The target is a DUF3848 domain-containing protein from a Clostridiaceae bacterium, or possibly one domain of it. The site spans two helical stretches rich in charged residues, along with an adjoining loop.

Target sequence: MEEKIRQELYSKMEKELKDYKDSLKSKTPEEIMNSAYQLALKEEMICNFYPECLIYDIEDIKRLNKKSQPLQELYDDWMDSDMNINQLLEDNINDYFLKLKDEQEKKKNNRER

The starting binder, an antibody Fv: VH: DVQLVESGGGLVQPGGSLRLSCTVSGIDVDDYDFTWVRQAPGKGLEYIGYIWLDGSADYADSVKGRFTISKDTSKNTVYLQMNSLRAEDTAVYYCARFLYKLYAFDLWGQGTLVTVSS VL: DIQMTQSPSTLSASVGDRVTITCQSSQNSSRGFGLSWYQQKPGKAPKLLIYWTNKLQSGVPSRFSGSGSGTEFTLTISSLQPDDFATYYCAGARIGEGWTFGQGTKLEIK

Binder residues carry H: or L: for the heavy or light chain, and target residues have no prefix. Numbering is sequential along each chain. All structures, and every judgment of whether a change helped or hurt binding, were computed rather than measured.

The first trial made the changes H:D33K/H:D58E. H:Asp33 only grazed Ser11, while H:Asp58 rested against Lys18, near the like charges of Asp19 and Asp22. Our model suggested that the pair had little effect on recognition, so the starting design remained the running best. H:Lys33 formed a salt bridge with Glu14, and H:Glu58 stayed on Lys18 while clearing the aspartates. These contacts looked favorable and did not explain the tie.

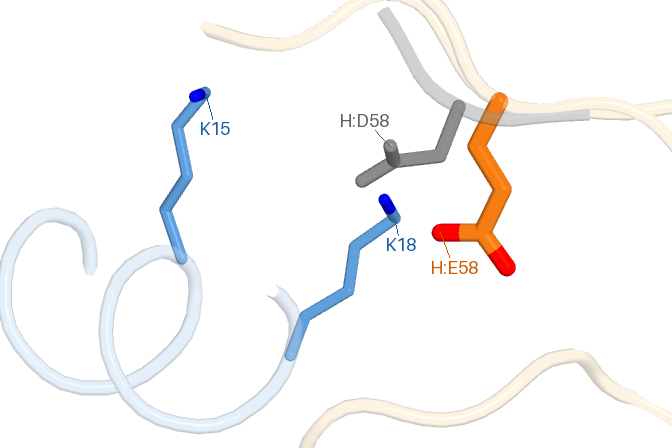
H:D58E beside Lys15 and Lys18, with the old side chain in gray, the new one in orange and target residues in blue. Each close-up shows one of several predicted models, with close polar atoms joined by dashes; the discussion ignores those that don't recur across predictions.

Next came L:E97K, reversing the charge of a glutamate that formed a salt bridge with Lys21 but also sat near Glu43. Predicted binding was diminished in this mutant. The model could not place it reliably, but a lysine would probably be repelled by Lys21, its predecessor's partner.

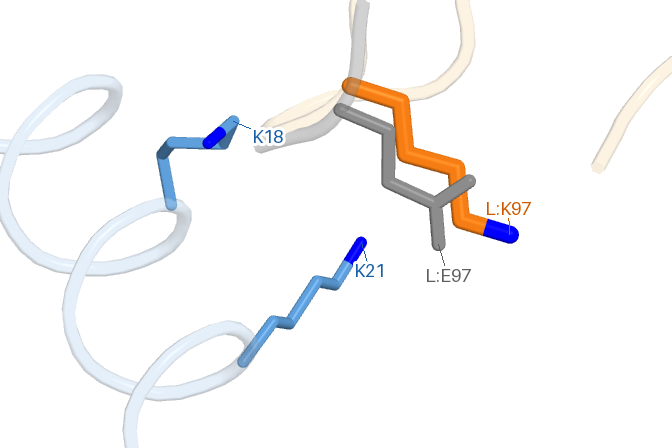
L:E97K beside Lys18 and Lys21.

L:I95V trimmed one carbon from a CDR-L3 isoleucine that touched Glu14, Ile46 and Tyr50 and made a backbone hydrogen bond to Lys21. With valine in place, the binder was predicted to outperform the running best, and the change was kept. Valine traded Glu14 for Leu17 and retained the rest. The shorter side chain may have fitted this hydrophobic patch more comfortably.

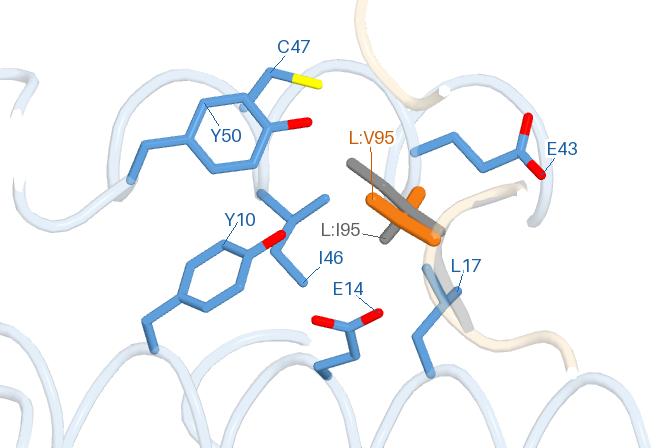
L:I95V among Glu14, Leu17, Ile46 and Tyr50.

In CDR-H2, H:W52Y replaced a tryptophan lying against Glu14 and Lys15. Versus the running best, the variant was predicted to be about as good a binder, and it was not adopted. Tyrosine covered the same two residues, while H:Leu53 reached Gln7 and H:Ser56 reached Lys15. A single aromatic ring apparently sufficed here.

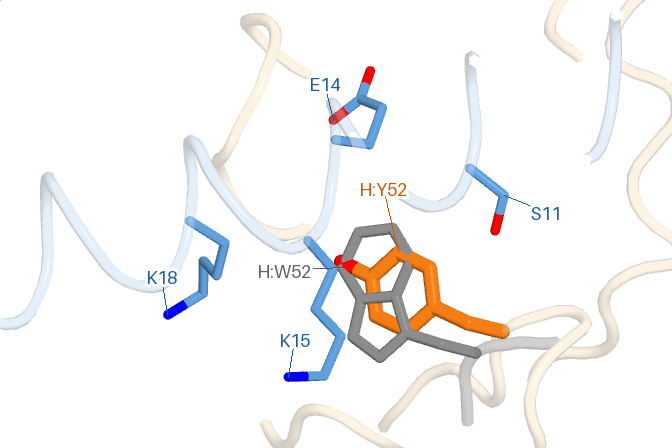
H:W52Y beside Ser11, Glu14, Lys15 and Lys18.

L:G96L added a side chain to a glycine whose backbone hydrogen-bonded to Glu14. Our model suggested that this severely hindered recognition. No dependable structure emerged, but a backbone so close to the target helix may have left no room for leucine.

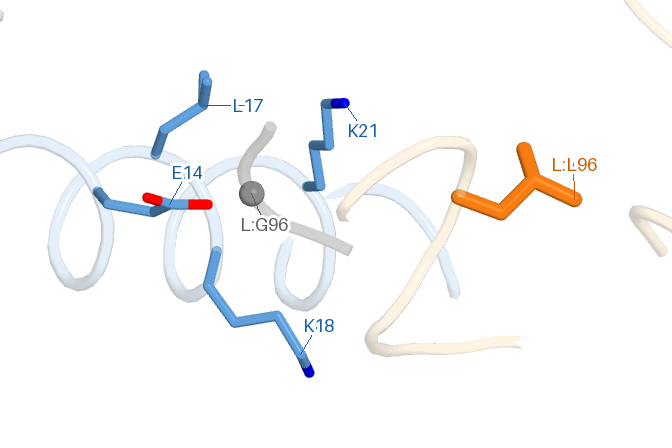
L:G96L laid onto the earlier design's pose, near Glu14, Leu17, Lys18 and Lys21.

H:Y100E altered a CDR-H3 tyrosine that nestled against Tyr10, Ser11 and Pro51 and hydrogen-bonded to Ser11. The mutant's computed binding fell sharply. Its contacts were uncertain, though glutamate would lack the ring's broad packing surface and bring a negative charge near Glu14.

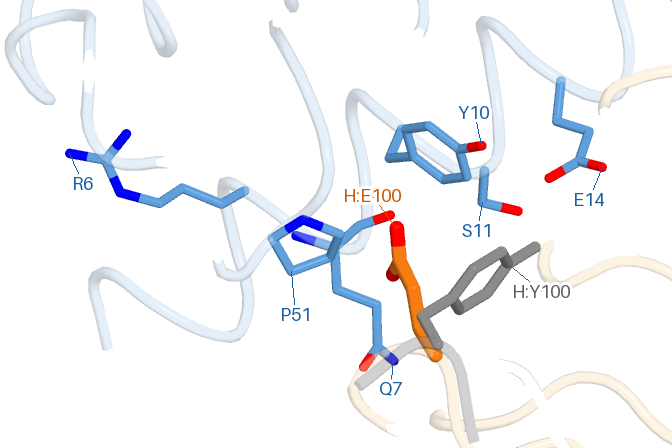
H:Y100E overlaid on the earlier design's pose, with Tyr10, Ser11, Glu14 and Pro51.

H:L53I/H:Y103I changed a leucine touching Glu8 and Ser11 and a tyrosine that leaned on Glu14 and hydrogen-bonded to it. With both isoleucines in place, the binder was predicted to underperform the running best. There was no trustworthy pose to explain why, and the trial could not separate the two changes.

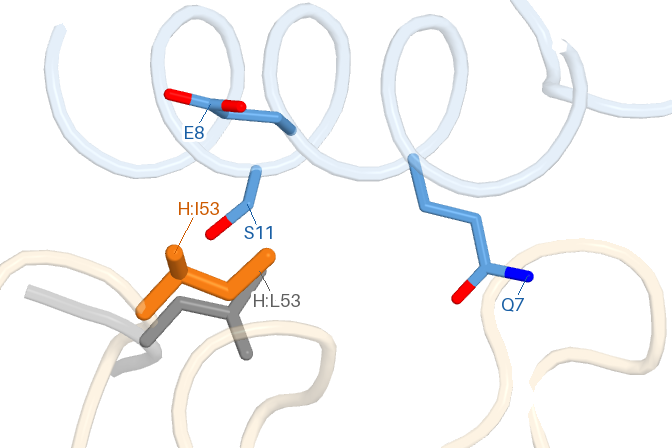
H:L53I beside Gln7, Glu8 and Ser11.

H:L53W/L:G32L/L:V95N involved the same leucine, a glycine that brushed Cys47 and Tyr50, and the valine on Leu17, Ile46 and Tyr50. Against the running best, this variant was expected to be a much weaker binder. Its placement was unresolved. Added bulk at two positions, or a polar amide in the hydrophobic patch, could have been responsible.

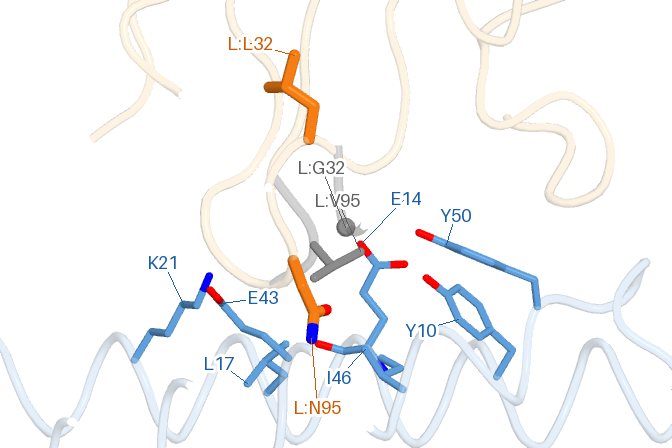
L:V95N and L:G32L laid onto the earlier design's pose, with Leu17, Lys21, Ile46 and Tyr50.

H:W52A/H:L53H/L:R94K replaced the tryptophan on Glu14 and Lys15, the leucine on Glu8 and Ser11, and an arginine salt-bridged to Glu43. The model suggested that recognition suffered badly, and it gave no reliable arrangement for the complex. Losing the aromatic surface at H:52 was a plausible cause, although the other changes could not be excluded.

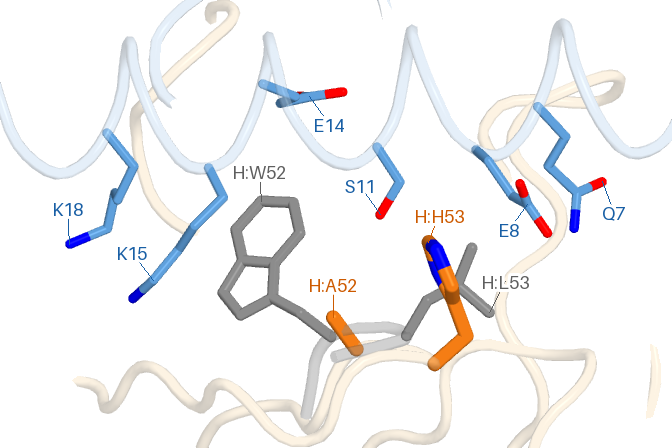
H:W52A and H:L53H overlaid on the earlier design's pose, near Glu8, Ser11, Glu14 and Lys15.

L:G96P returned to the glycine whose backbone bonded to Glu14. Predicted binding was greatly diminished, and the new contacts could not be established. Proline has no backbone amide hydrogen to donate and restricts a loop's shape. Since leucine also fared poorly, glycine's small size or flexibility probably mattered.

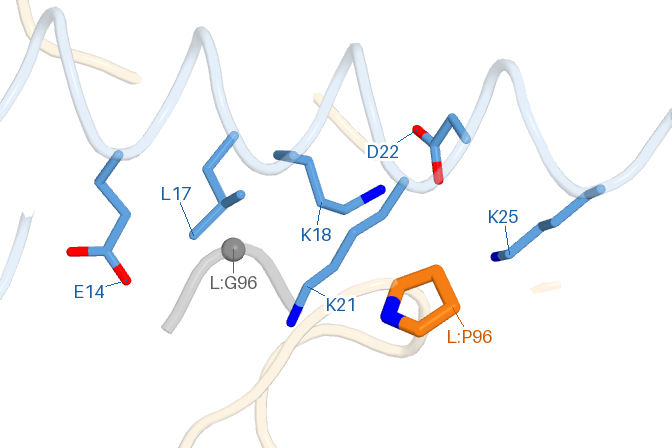
L:G96P laid onto the earlier design's pose, beside Glu14, Leu17, Lys18 and Lys21.

L:V95H put a polar ring where valine met Leu17, Ile46 and Tyr50. With histidine in place, the binder roughly matched the running best in the predictions, so valine stayed. Histidine hydrogen-bonded to Tyr10, Glu14 and Tyr50 and kept the backbone bond to Lys21, but L:Arg31 lost contacts with Cys47, Asn48 and Tyr50. The gains and losses may have cancelled.

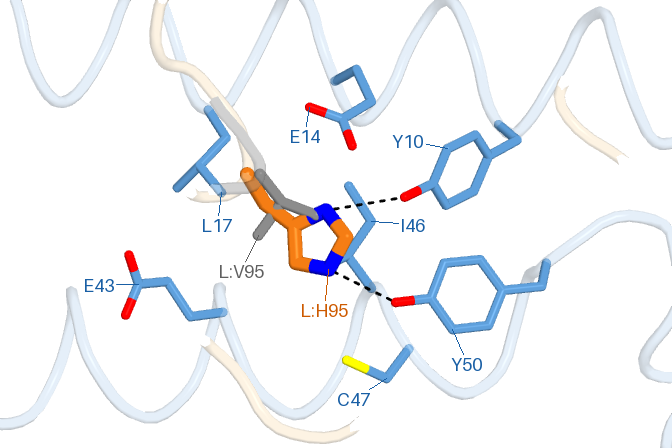
L:V95H among Tyr10, Glu14, Ile46 and Tyr50.

L:V95T/L:G96E changed that valine together with the glycine bonded to Glu14. Versus the running best, the variant was predicted to be by far the weaker binder. It yielded no convincing pose. The earlier single changes at L:96 pointed to the loss of glycine, leaving threonine's own effect unknown.

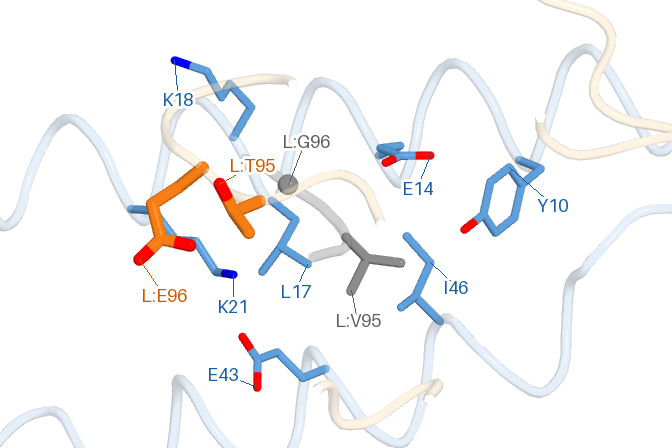
L:V95T and L:G96E overlaid on the earlier design's pose, near Glu14, Leu17, Lys21 and Ile46.

H:L53I/L:N54S paired the leucine on Glu8 and Ser11 with a CDR-L2 asparagine that had no lasting target contact. Our model suggested that the pair enhanced recognition, and both were carried forward. H:Ile53 touched Ser11, while L:Ser54 still had no steady partner. Elsewhere, H:Tyr32 met Gln7 and H:Ser56 met Lys15, but H:Tyr100 lost its hydrogen bond to Ser11. The heavy chain may have settled differently along the helix, though neither change could be credited alone.

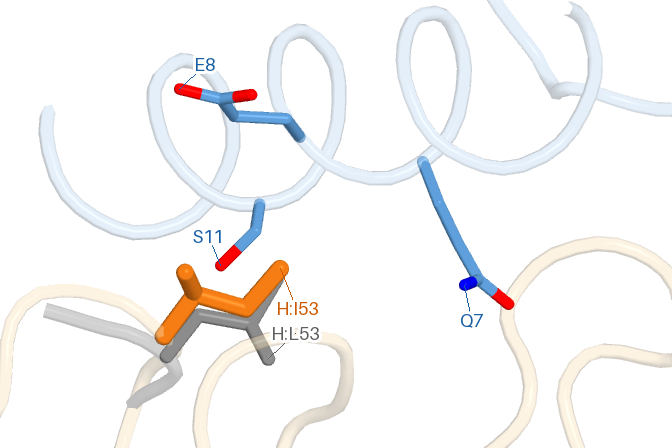
H:L53I with Gln7, Glu8 and Ser11.

Then came H:Y103I/L:V95A/L:E97D. At this stage, the tyrosine touched Tyr10 and Tyr50 and hydrogen-bonded to Glu14, the valine contacted Leu17, Glu43, Ile46 and Tyr50, and the glutamate paired with Lys21. The mutant's predicted binding was enhanced, making it the running best.

H:Ile103 lay against Tyr10, Tyr50 and Pro51, and H:Phe98 gained contact with Tyr10. L:Ala95 kept only the backbone bond to Lys21, while L:Asp97 preserved the salt bridge without approaching Glu43. Better hydrophobic packing and less repulsion could both have contributed. The design now held both H:L53I and H:Y103I, the pair that had lost earlier, so their effect apparently depended on the surrounding sequence.

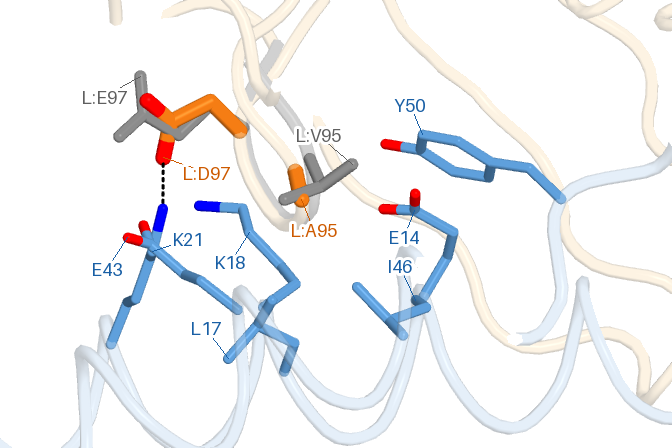
L:V95A and L:E97D near Leu17, Lys21, Glu43 and Ile46.

H:D33P/H:F98L/L:D97E changed an aspartate now hydrogen-bonded to Ser11, the phenylalanine on Tyr10 and the aspartate paired with Lys21. With these in place, the binder was predicted to fall far short of the running best, and its pose was uncertain. Glutamate had served at L:97 before, which made the proline or the lost ring a likelier cause.

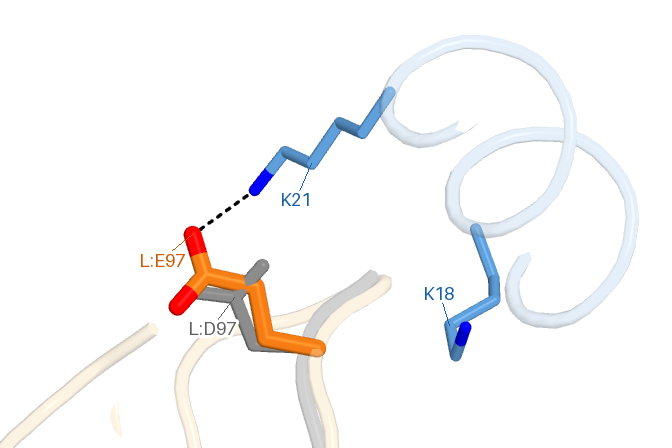
L:D97E beside Lys18 and Lys21.

H:W52Y was tried again, with the tryptophan now touching Ser11, Glu14, Lys15 and Lys18. Compared with the running best, the variant was predicted to be the stronger binder, and it was kept. Tyrosine touched just Glu14 and Lys15, L:Lys55 gained contact with Glu52, and H:Asp58 lost a salt bridge to Lys18. These contacts did not clearly explain the gain. Since the same change had tied earlier, the smaller ring perhaps suited the remodelled interface better.

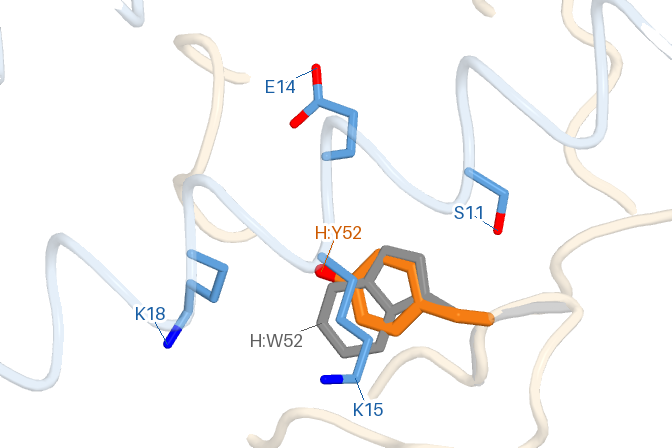
H:W52Y with Ser11, Glu14, Lys15 and Lys18.

H:F98A removed the CDR-H3 phenyl ring that rested on Tyr10. Our model suggested that this greatly hindered recognition. Alanine merely grazed Gln7, H:Ile103 lost Tyr10, and H:Tyr100 lost both its contact with Arg6 and its hydrogen bond to the Phe49 backbone. The phenylalanine probably supported its neighbors in the loop as well as touching the target.

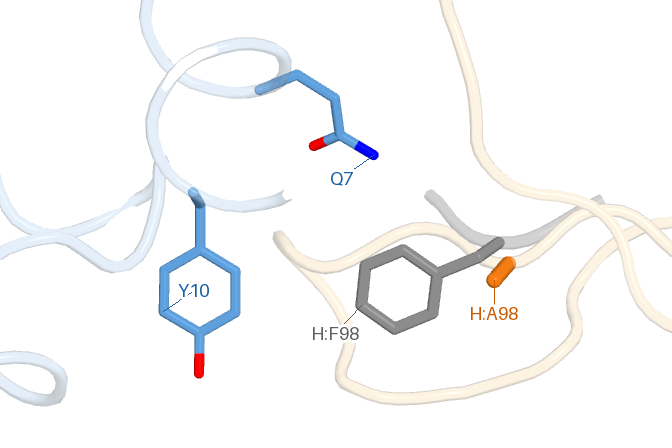
H:F98A beside Gln7 and Tyr10.

The overall best design carried H:W52Y/H:L53I/H:Y103I/L:N54S/L:I95A/L:E97D. It was predicted to bind far better than the start, with moderate confidence in the modelled interface.

Its sequence: VH: DVQLVESGGGLVQPGGSLRLSCTVSGIDVDDYDFTWVRQAPGKGLEYIGYIYIDGSADYADSVKGRFTISKDTSKNTVYLQMNSLRAEDTAVYYCARFLYKLIAFDLWGQGTLVTVSS VL: DIQMTQSPSTLSASVGDRVTITCQSSQNSSRGFGLSWYQQKPGKAPKLLIYWTSKLQSGVPSRFSGSGSGTEFTLTISSLQPDDFATYYCAGARAGDGWTFGQGTKLEIK

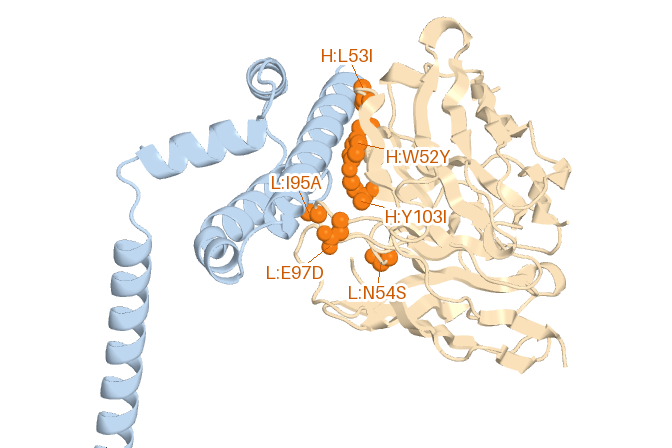
The whole final complex, with the target in pale blue, the binder in pale orange and side chains that differ from the start as orange spheres.

For this target, the predictions favor an aromatic and hydrophobic CDR-H3 around Tyr10, Tyr50 and Pro51. H:Phe98 and H:Tyr100 had the clearest support, with H:Ile103 beside them. Along the first helix, they favor an aromatic residue at H:52 over Glu14 and Lys15, preferably tyrosine in the final context, and an aliphatic one at H:53 near Ser11.

In CDR-L3, they favor glycine at L:96, bonded through its backbone to Glu14, and an acidic residue at L:97 facing Lys21. L:95 was more tolerant, with small hydrophobic residues in the best designs and the backbone bond to Lys21 preserved. Salt bridges from H:Asp31 to Lys4, L:Arg94 to Glu43 and L:Lys55 to Glu52 completed the modelled interface, though none was tested alone.

The changes to avoid, on these predictions, are adding a side chain at L:96, placing a positive charge at L:97 and stripping the rings from H:98 or H:100.